# Substitutions in a minibinder against a Chloroflexota nitroreductase

The target, a nitroreductase from Chloroflexota: MNEWQKRNDEVIKQFRANGGKVEGWAPLILMTTTGAKSGQPRIIPLMHVSDGDRVLAIASKGGSVKHPEWYLNILAHPEVTVEVGNEKYDAVARVLTGAEREKAFARAAEVFPPYAEYQKKAPREIPVIALERRAR

The starting binder, 67 residues long: SPSPAEIAALRKFISQVLIMSDRFEYDPSDPDFPTEEEVFRIVKKYYPKISDDEIRAEIRKVMKELQ

Predicted structure:
């Protein structure tokens, strides 16, 4: 296990032990995806961006030319699990388009202005994903 | 010079910049991994009153914690 994987595991451990808080980090969520190639669960910490009763996930990868792997996973398997605070729930990842996407991206950039800088850097439109709770 | 509260805010912002790059999924040897200079350019826009040297020092501290 490389040092990056060890740090990711430690963040997840702290998140779960401390009611969704990780000291020294911005508010996070955990999203569990199904690996597009492996079929295995993949847990990724992401910035918490609220949009009413849903969470937005911004596939910025810091403005990289490449999409993050979790974006590829949700395209293949849109059913995900979200952890926020002490809550854990099932959601469907929906890639936003058109005016809905534009409004959601603007909301994300109000919460974290560097998203606008990432969009300027990226040679691609940064996907915005709504994590919509599954009713039971 | 910046207060302890300003330094804490700066470090939190640097951490947010690094999280939003999806570093939790990246190998640091990836050519798309954010460089110190890329992080500096973003951070300086939002903290223009903190000196370049101090911003770079804080970026290095946070990035070292990720190694």
């Amino acid at each position: 296990m490389n040092e990056w994987q060890k740090r990711n595991d430690e963040v997840i451990k702290q998140f779960r032990a401390n009611g969704g808080k990780v000291e020294g980090w911005a508010p996070l969520i955990l999203m569990t995806t199904t690996g597009a190639k492996s079929g295995q669960p993949r847990i990724i910490p992401l910035m918490h961006v609220s949009d009413g009763d849903r969470v937005l996930a911004i596939a910025s990868k810091g403005g990289s030319v490449k999409h993050p792997e979790w974006y590829l996973n949700i395209l293949a398997h849109p059913e995900v699990t979200v952890e926020v605070g002490n809550e854990k729930y099932d959601a469907v990842a929906r890639v936003l388009t058109g005016a809905e996407r534009e409004k959601a991206f603007a909301r994300a950039a109000e919460v974290f202005p560097p998203y606008a800088e990432y969009q300027k850097k990226a040679p691609r439109e940064i996907p915005v994903i709504a994590l919509e709770r599954r009713a039971r | 010079s910046p207060s302890p509260a300003e330094i804490a805010a700066l470090r939190k912002f640097i951490s947010q910049v690094l999280i939003m790059s999806d570093r939790f999924e990246y190998d640091p040897s990836d050519p798309d991994f954010p460089t110190e200079e890329e992080v500096f350019r973003i951070v300086k826009k939002y903290y223009p009153k903190i000196s370049d040297d101090e911003i770079r020092a804080e970026i290095r501290k946070v990035m070292k914690e990720l190694q």

The binder's first helix lies against target W25, M47, F112 and Y115, ending beside the target's S60–G62 loop. The following binder loop reaches target W4, P45 and W70. Helix 2 meets target P114 and Y118, and helix 3 ends near target R7.

All structures and binding outcomes here are computed, and none is measured. Each round modifies the baseline, the best design so far. Residues belong to the binder unless marked as the target's.

## Round 1: V17F + K45Y + E65D

V17 and E65 hydrogen-bond through their backbones to target Y118 and R7 respectively, while K45 forms a salt bridge with target E117. Predicted affinity declines from the baseline. No reliable pose emerges, so contacts cannot explain the loss.

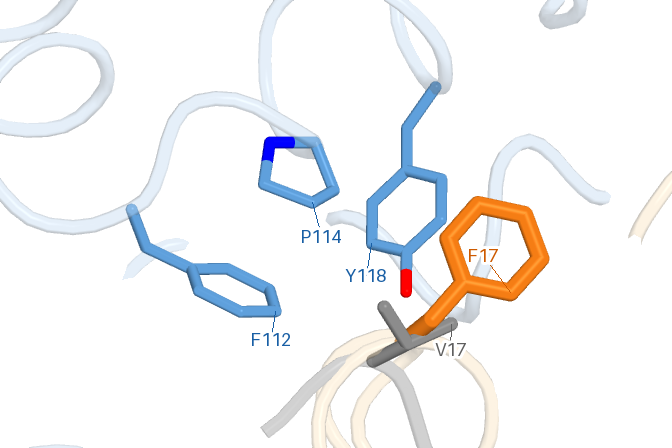
V17F beside target F112, P114 and Y118, with the old side chain gray, the new one orange and target residues blue. Dashes in these pictures mark polar contacts in a single prediction; the text goes by what most predictions agree on, which may be fewer bonds.

## Round 2: V17L + F24N + K45H

Positions 17 and 45 change again, along with loop residue F24, which rests against target N8, V11, W25 and P45. The computed binding verdict: worsened. The binder's placement is uncertain. Asparagine may suit this largely nonpolar patch poorly, but its effect is not isolated.

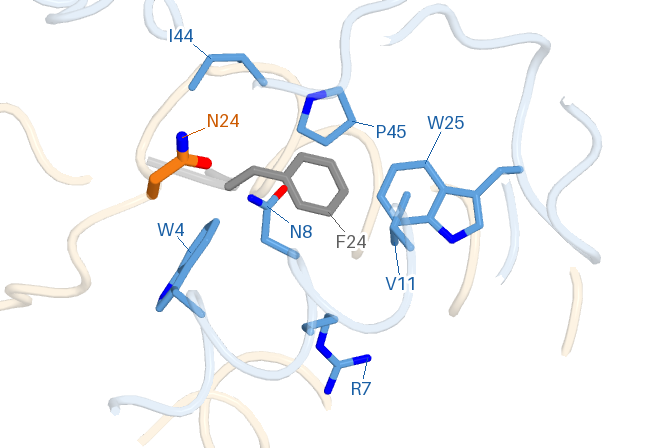
F24N near target N8, V11, W25 and P45.

## Round 3: Y26F + P28S + Y46R

In the loop, Y26 contacts target W4 and K61, and P28 grazes target W4; Y46 in helix 2 covers target P113 and P114. Against the baseline, the variant ranks about equally for predicted binding. The pose shifts: F26's backbone bonds to target R7 and S28 to target E3, perhaps offsetting R46's lack of a steady partner.

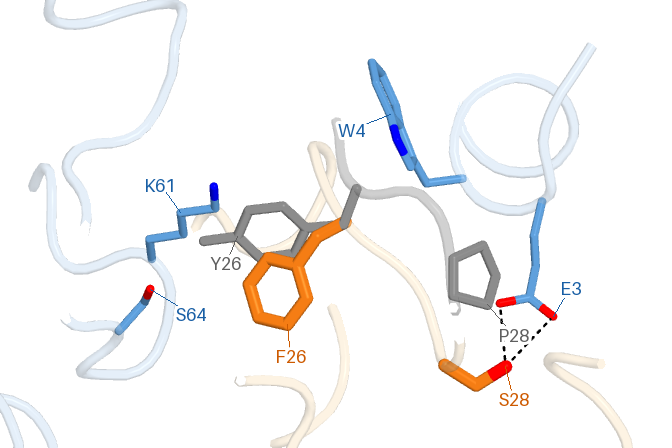
Y26F + P28S with target E3, W4 and K61.

## Round 4: S21Q + F24I + D32N

S21 in helix 1 brushes target K61 and G62, F24 occupies its nonpolar patch, and loop residue D32 hydrogen-bonds to target S64. The variant is dropped, as it is predicted to bind worse. Its pose is unresolved. Both variants replacing F24 lose ground, hinting that the ring matters.

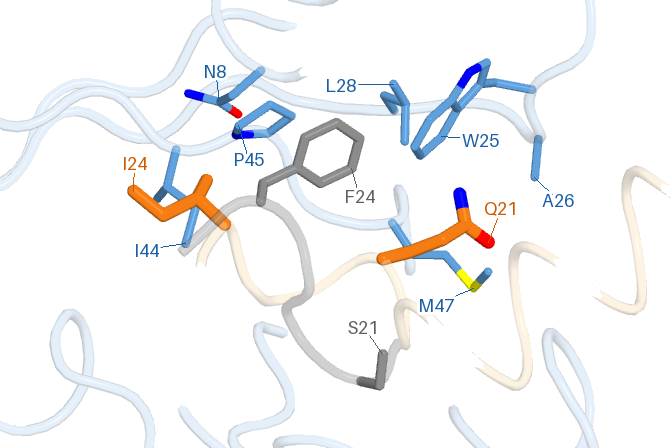
F24I + S21Q with target W25, P45 and M47.

## Round 5: F13H + V17M + Y26S

F13 in helix 1 lies against target F112 and P114, V17 bonds to target Y118, and Y26 contacts target W4 and K61. Modeling suggests a large loss of affinity. Without a dependable pose, the loss cannot be assigned to one substitution.

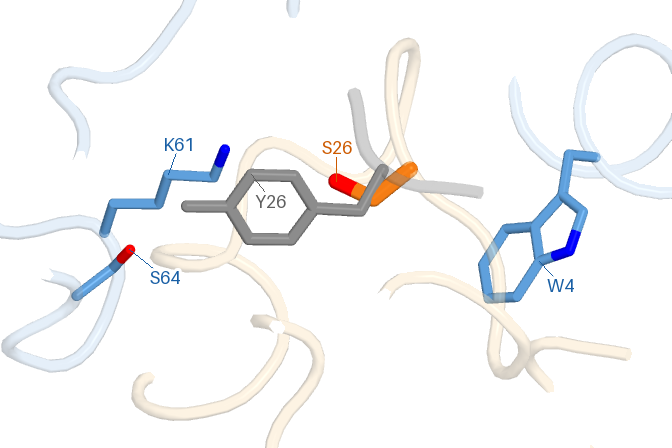
Y26S near target W4, K61 and S64.

## Round 6: F13G

Glycine removes the side chain that meets target F112 and P114. Expected affinity falls below the baseline. The model cannot place the binder confidently. Lost nonpolar packing is a plausible cause, though glycine may also destabilize the helix.

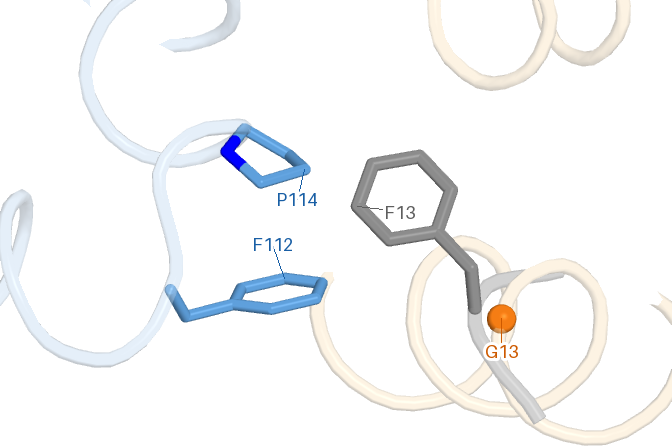
F13G opposite target F112 and P114.

## Round 7: M20E

M20 in helix 1 sits among target M47, F112, Y115 and Y118, its backbone bonded to target S60 and G62. Predicted binding is greatly improved, and this becomes the baseline. E20 keeps most of the packing and adds side-chain hydrogen bonds to target S60 and Y115. The carboxylate probably satisfies two hydroxyl groups that methionine serves poorly: a pocket with nonpolar walls can still favor a polar tip.

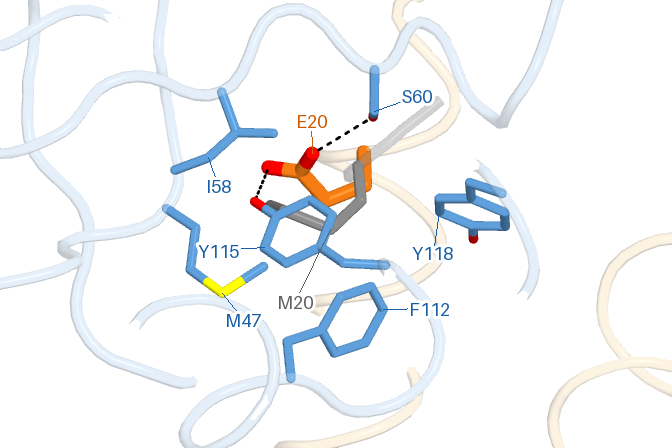
M20E among target M47, S60, F112 and Y115.

## Round 8: R23V

Loop residue R23 only skims target W4. The variant ranks above the baseline for predicted binding and is carried forward. The backbones of V23 and Y26 now bond to target R7, and E20 gains a backbone bond with target K61. Removing a positive charge near target R7 may let the loop settle.

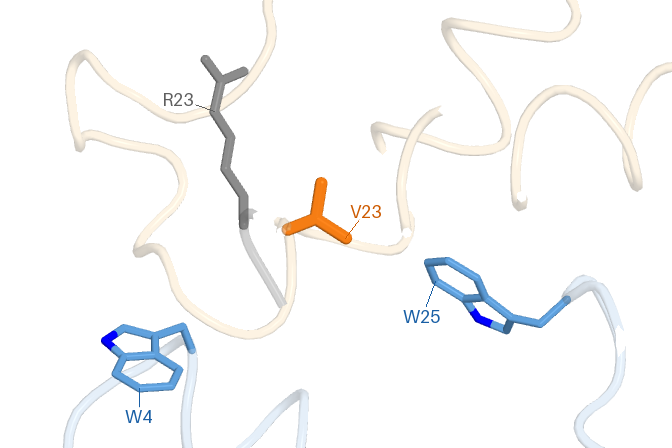
R23V beside target W4 and W25.

## Round 9: L66F

L66 in helix 3 leans on target W25 and bonds through its backbone to target R7. The prediction is no gain, no loss, so leucine stays. F66 preserves both contacts, and its ring apparently adds little.

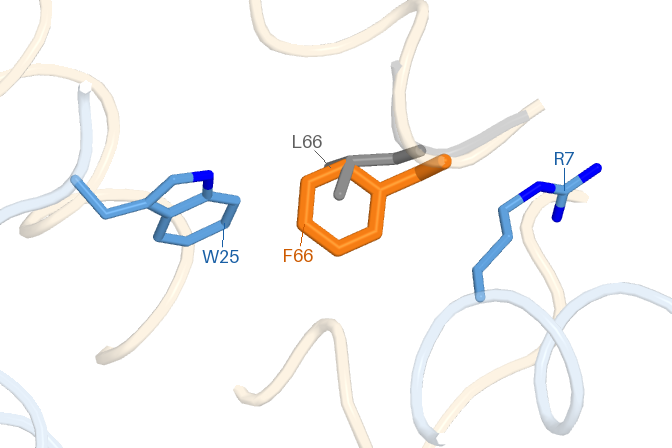
L66F with target R7 and W25.

## Round 10: D27W

Loop residue D27 rests on target W4. Modeling suggests that the binder retains its affinity, and the baseline stands. W27 also reaches target E3, but the extra contact brings no evident benefit.

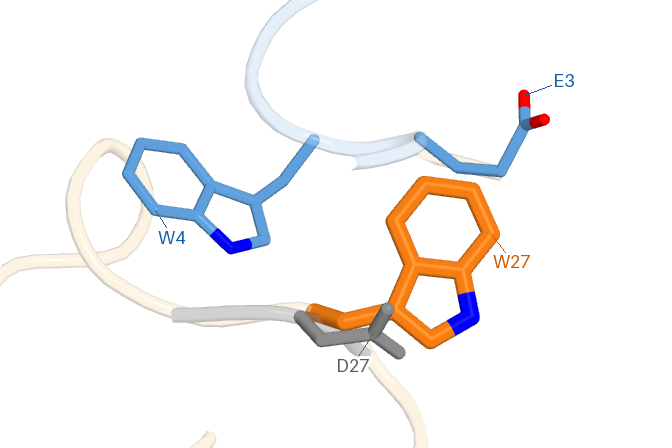
D27W near target E3 and W4.

## Round 11: S15I + F33Y + I42V

S15 in helix 1 touches target W25 and hydrogen-bonds to the backbone of target A26. Loop residue F33 grazes target R7, and I42 in helix 2 meets target P114 and Y118. Predicted affinity improves, and all three substitutions enter the baseline. I15 gives up the hydrogen bond but stays on target W25, which K12 now also touches. Y33 and V42 keep their predecessors' contacts. Better nonpolar cover of the tryptophan may explain the gain, though no variant tests S15I alone.

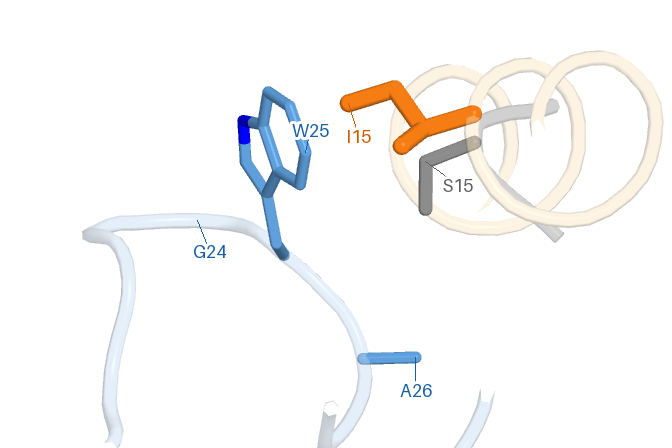
S15I beside target G24, W25 and A26.

## Round 12: Q16R

Q16 in helix 1 fits against target A26, M47 and F112. The computed binding verdict: steady. R16 loses target A26 but keeps the other two, perhaps because its aliphatic stem packs much as glutamine does.

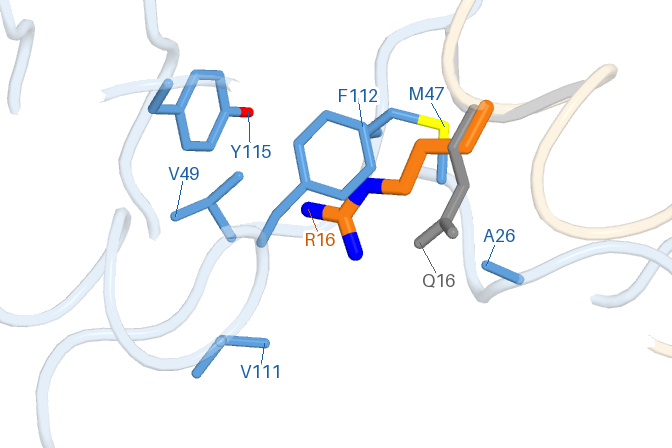
Q16R with target A26, M47 and F112.

## Round 13: V23W + Y26I + L66D

All three original residues bond through their backbones to target R7; Y26 also hydrogen-bonds to target K61, and L66 touches target W25. The variant ranks about level with the baseline for predicted binding. W23 reaches target W25 and D66 forms a salt bridge with target R7, possibly compensating as I26 lets go of target K61.

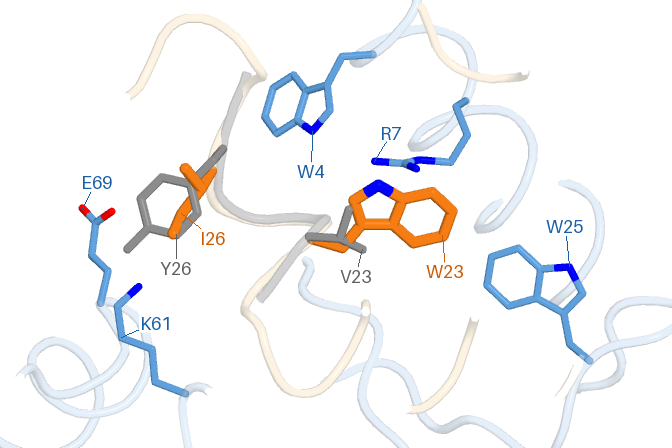
Y26I + V23W with target W4, R7, W25 and K61.

## Round 14: Q16Y + D27I + L66Y

Q16 contacts target A26, M47 and F112, D27 target W4, and L66 target R7 and W25. This variant is dropped, with far worse predicted binding. Y16 gains a bond to the backbone of target P27 and I27 stays on target W4, but Y66 leaves target W25 and E20 loses its backbone bond to target S60. The bulkier residues may disturb the seating of helix 1, though none can be singled out.

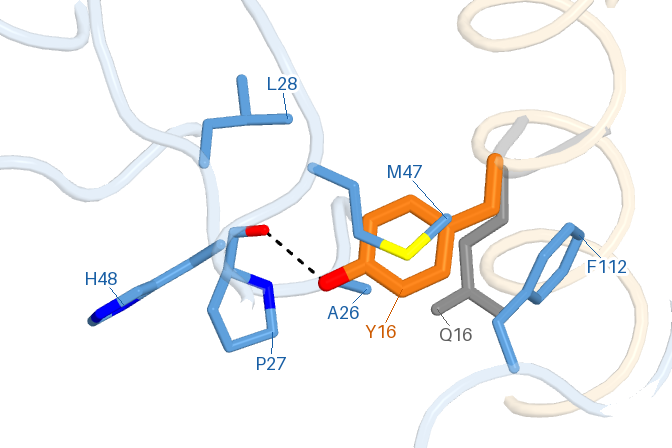
Q16Y near target A26, P27, M47 and F112.

## Round 15: L66M

The leucine beside target R7 and W25 becomes methionine. Modeling suggests that affinity is retained. M66 makes the same contacts, consistent with a tolerant position.

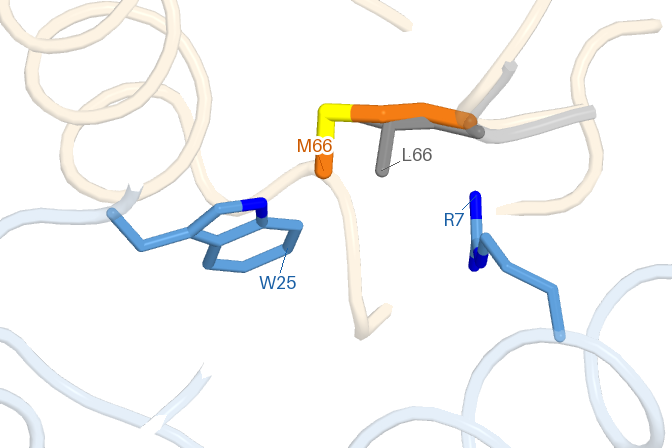
L66M beside target R7 and W25.

## Round 16: L10M + E25S + L66F

L10 in helix 1 has no stable target partner, while L66 meets target R7 and W25. Loop residue E25 touches target I44 and bonds to the backbones of target E69 and W70. Predicted affinity shows no real departure from the baseline. M10 stays uninvolved, F66 keeps both partners, and S25 loses the hydrogen bonds, which seem either dispensable or compensated.

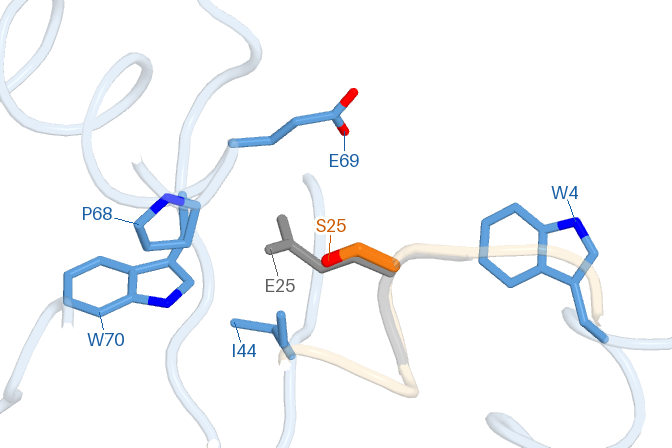
E25S near target I44, E69 and W70.

## Round 17: E20F

E20 hydrogen-bonds to target S60 and Y115 while lying against target M47 and F112. Computed binding is greatly worsened. F20 retains the packing but cannot make the side-chain hydrogen bonds. Methionine and phenylalanine both rank far below glutamate, suggesting that nonpolar filling alone does not satisfy this pocket.

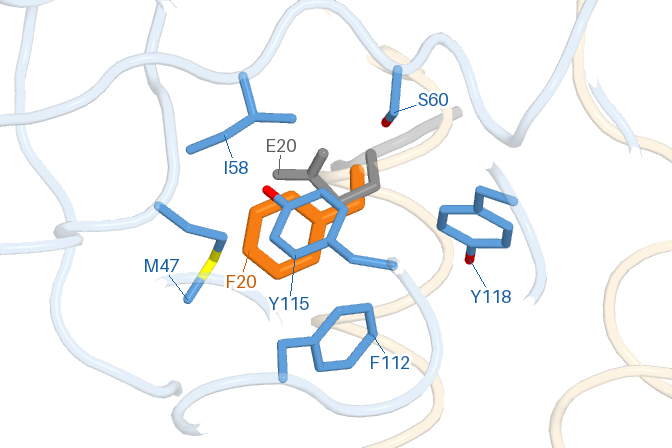
E20F among target M47, S60, F112 and Y115.

## The final design: S15I + M20E + R23V + F33Y + I42V

The best design, from round 11, is predicted to bind far better than the start: SPSPAEIAALRKFIIQVLIESDVFEYDPSDPDYPTEEEVFRVVKKYYPKISDDEIRAEIRKVMKELQ

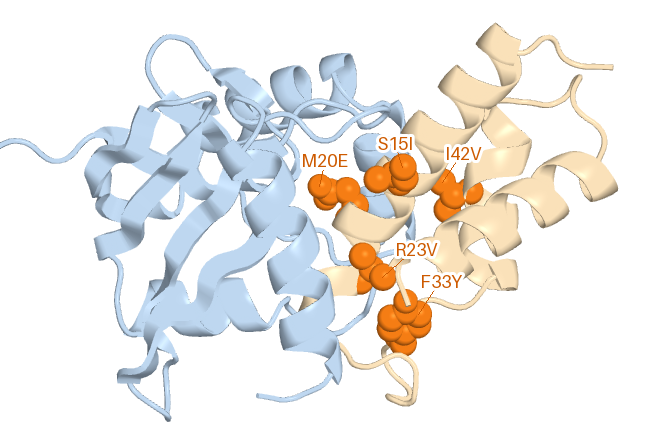
The final complex, with the target pale blue, the binder pale orange and side chains that differ from the start as orange spheres.

## What this target wants from a binder

The predictions most clearly favor glutamate at position 20, accepting hydrogen bonds from target S60 and Y115. They also favor phenylalanine at 13 against target F112 and P114, and valine over arginine at 23, near target R7. An aromatic residue at 24 and a nonpolar one at 15, both on target W25, look useful, though that evidence comes from combined substitutions.

Position 66 tolerates leucine, methionine or phenylalanine, 27 accepts tryptophan, and 16 accepts arginine, all without predicted gain. The models argue against a nonpolar residue at 20, glycine at 13 and the combination Q16Y + D27I + L66Y.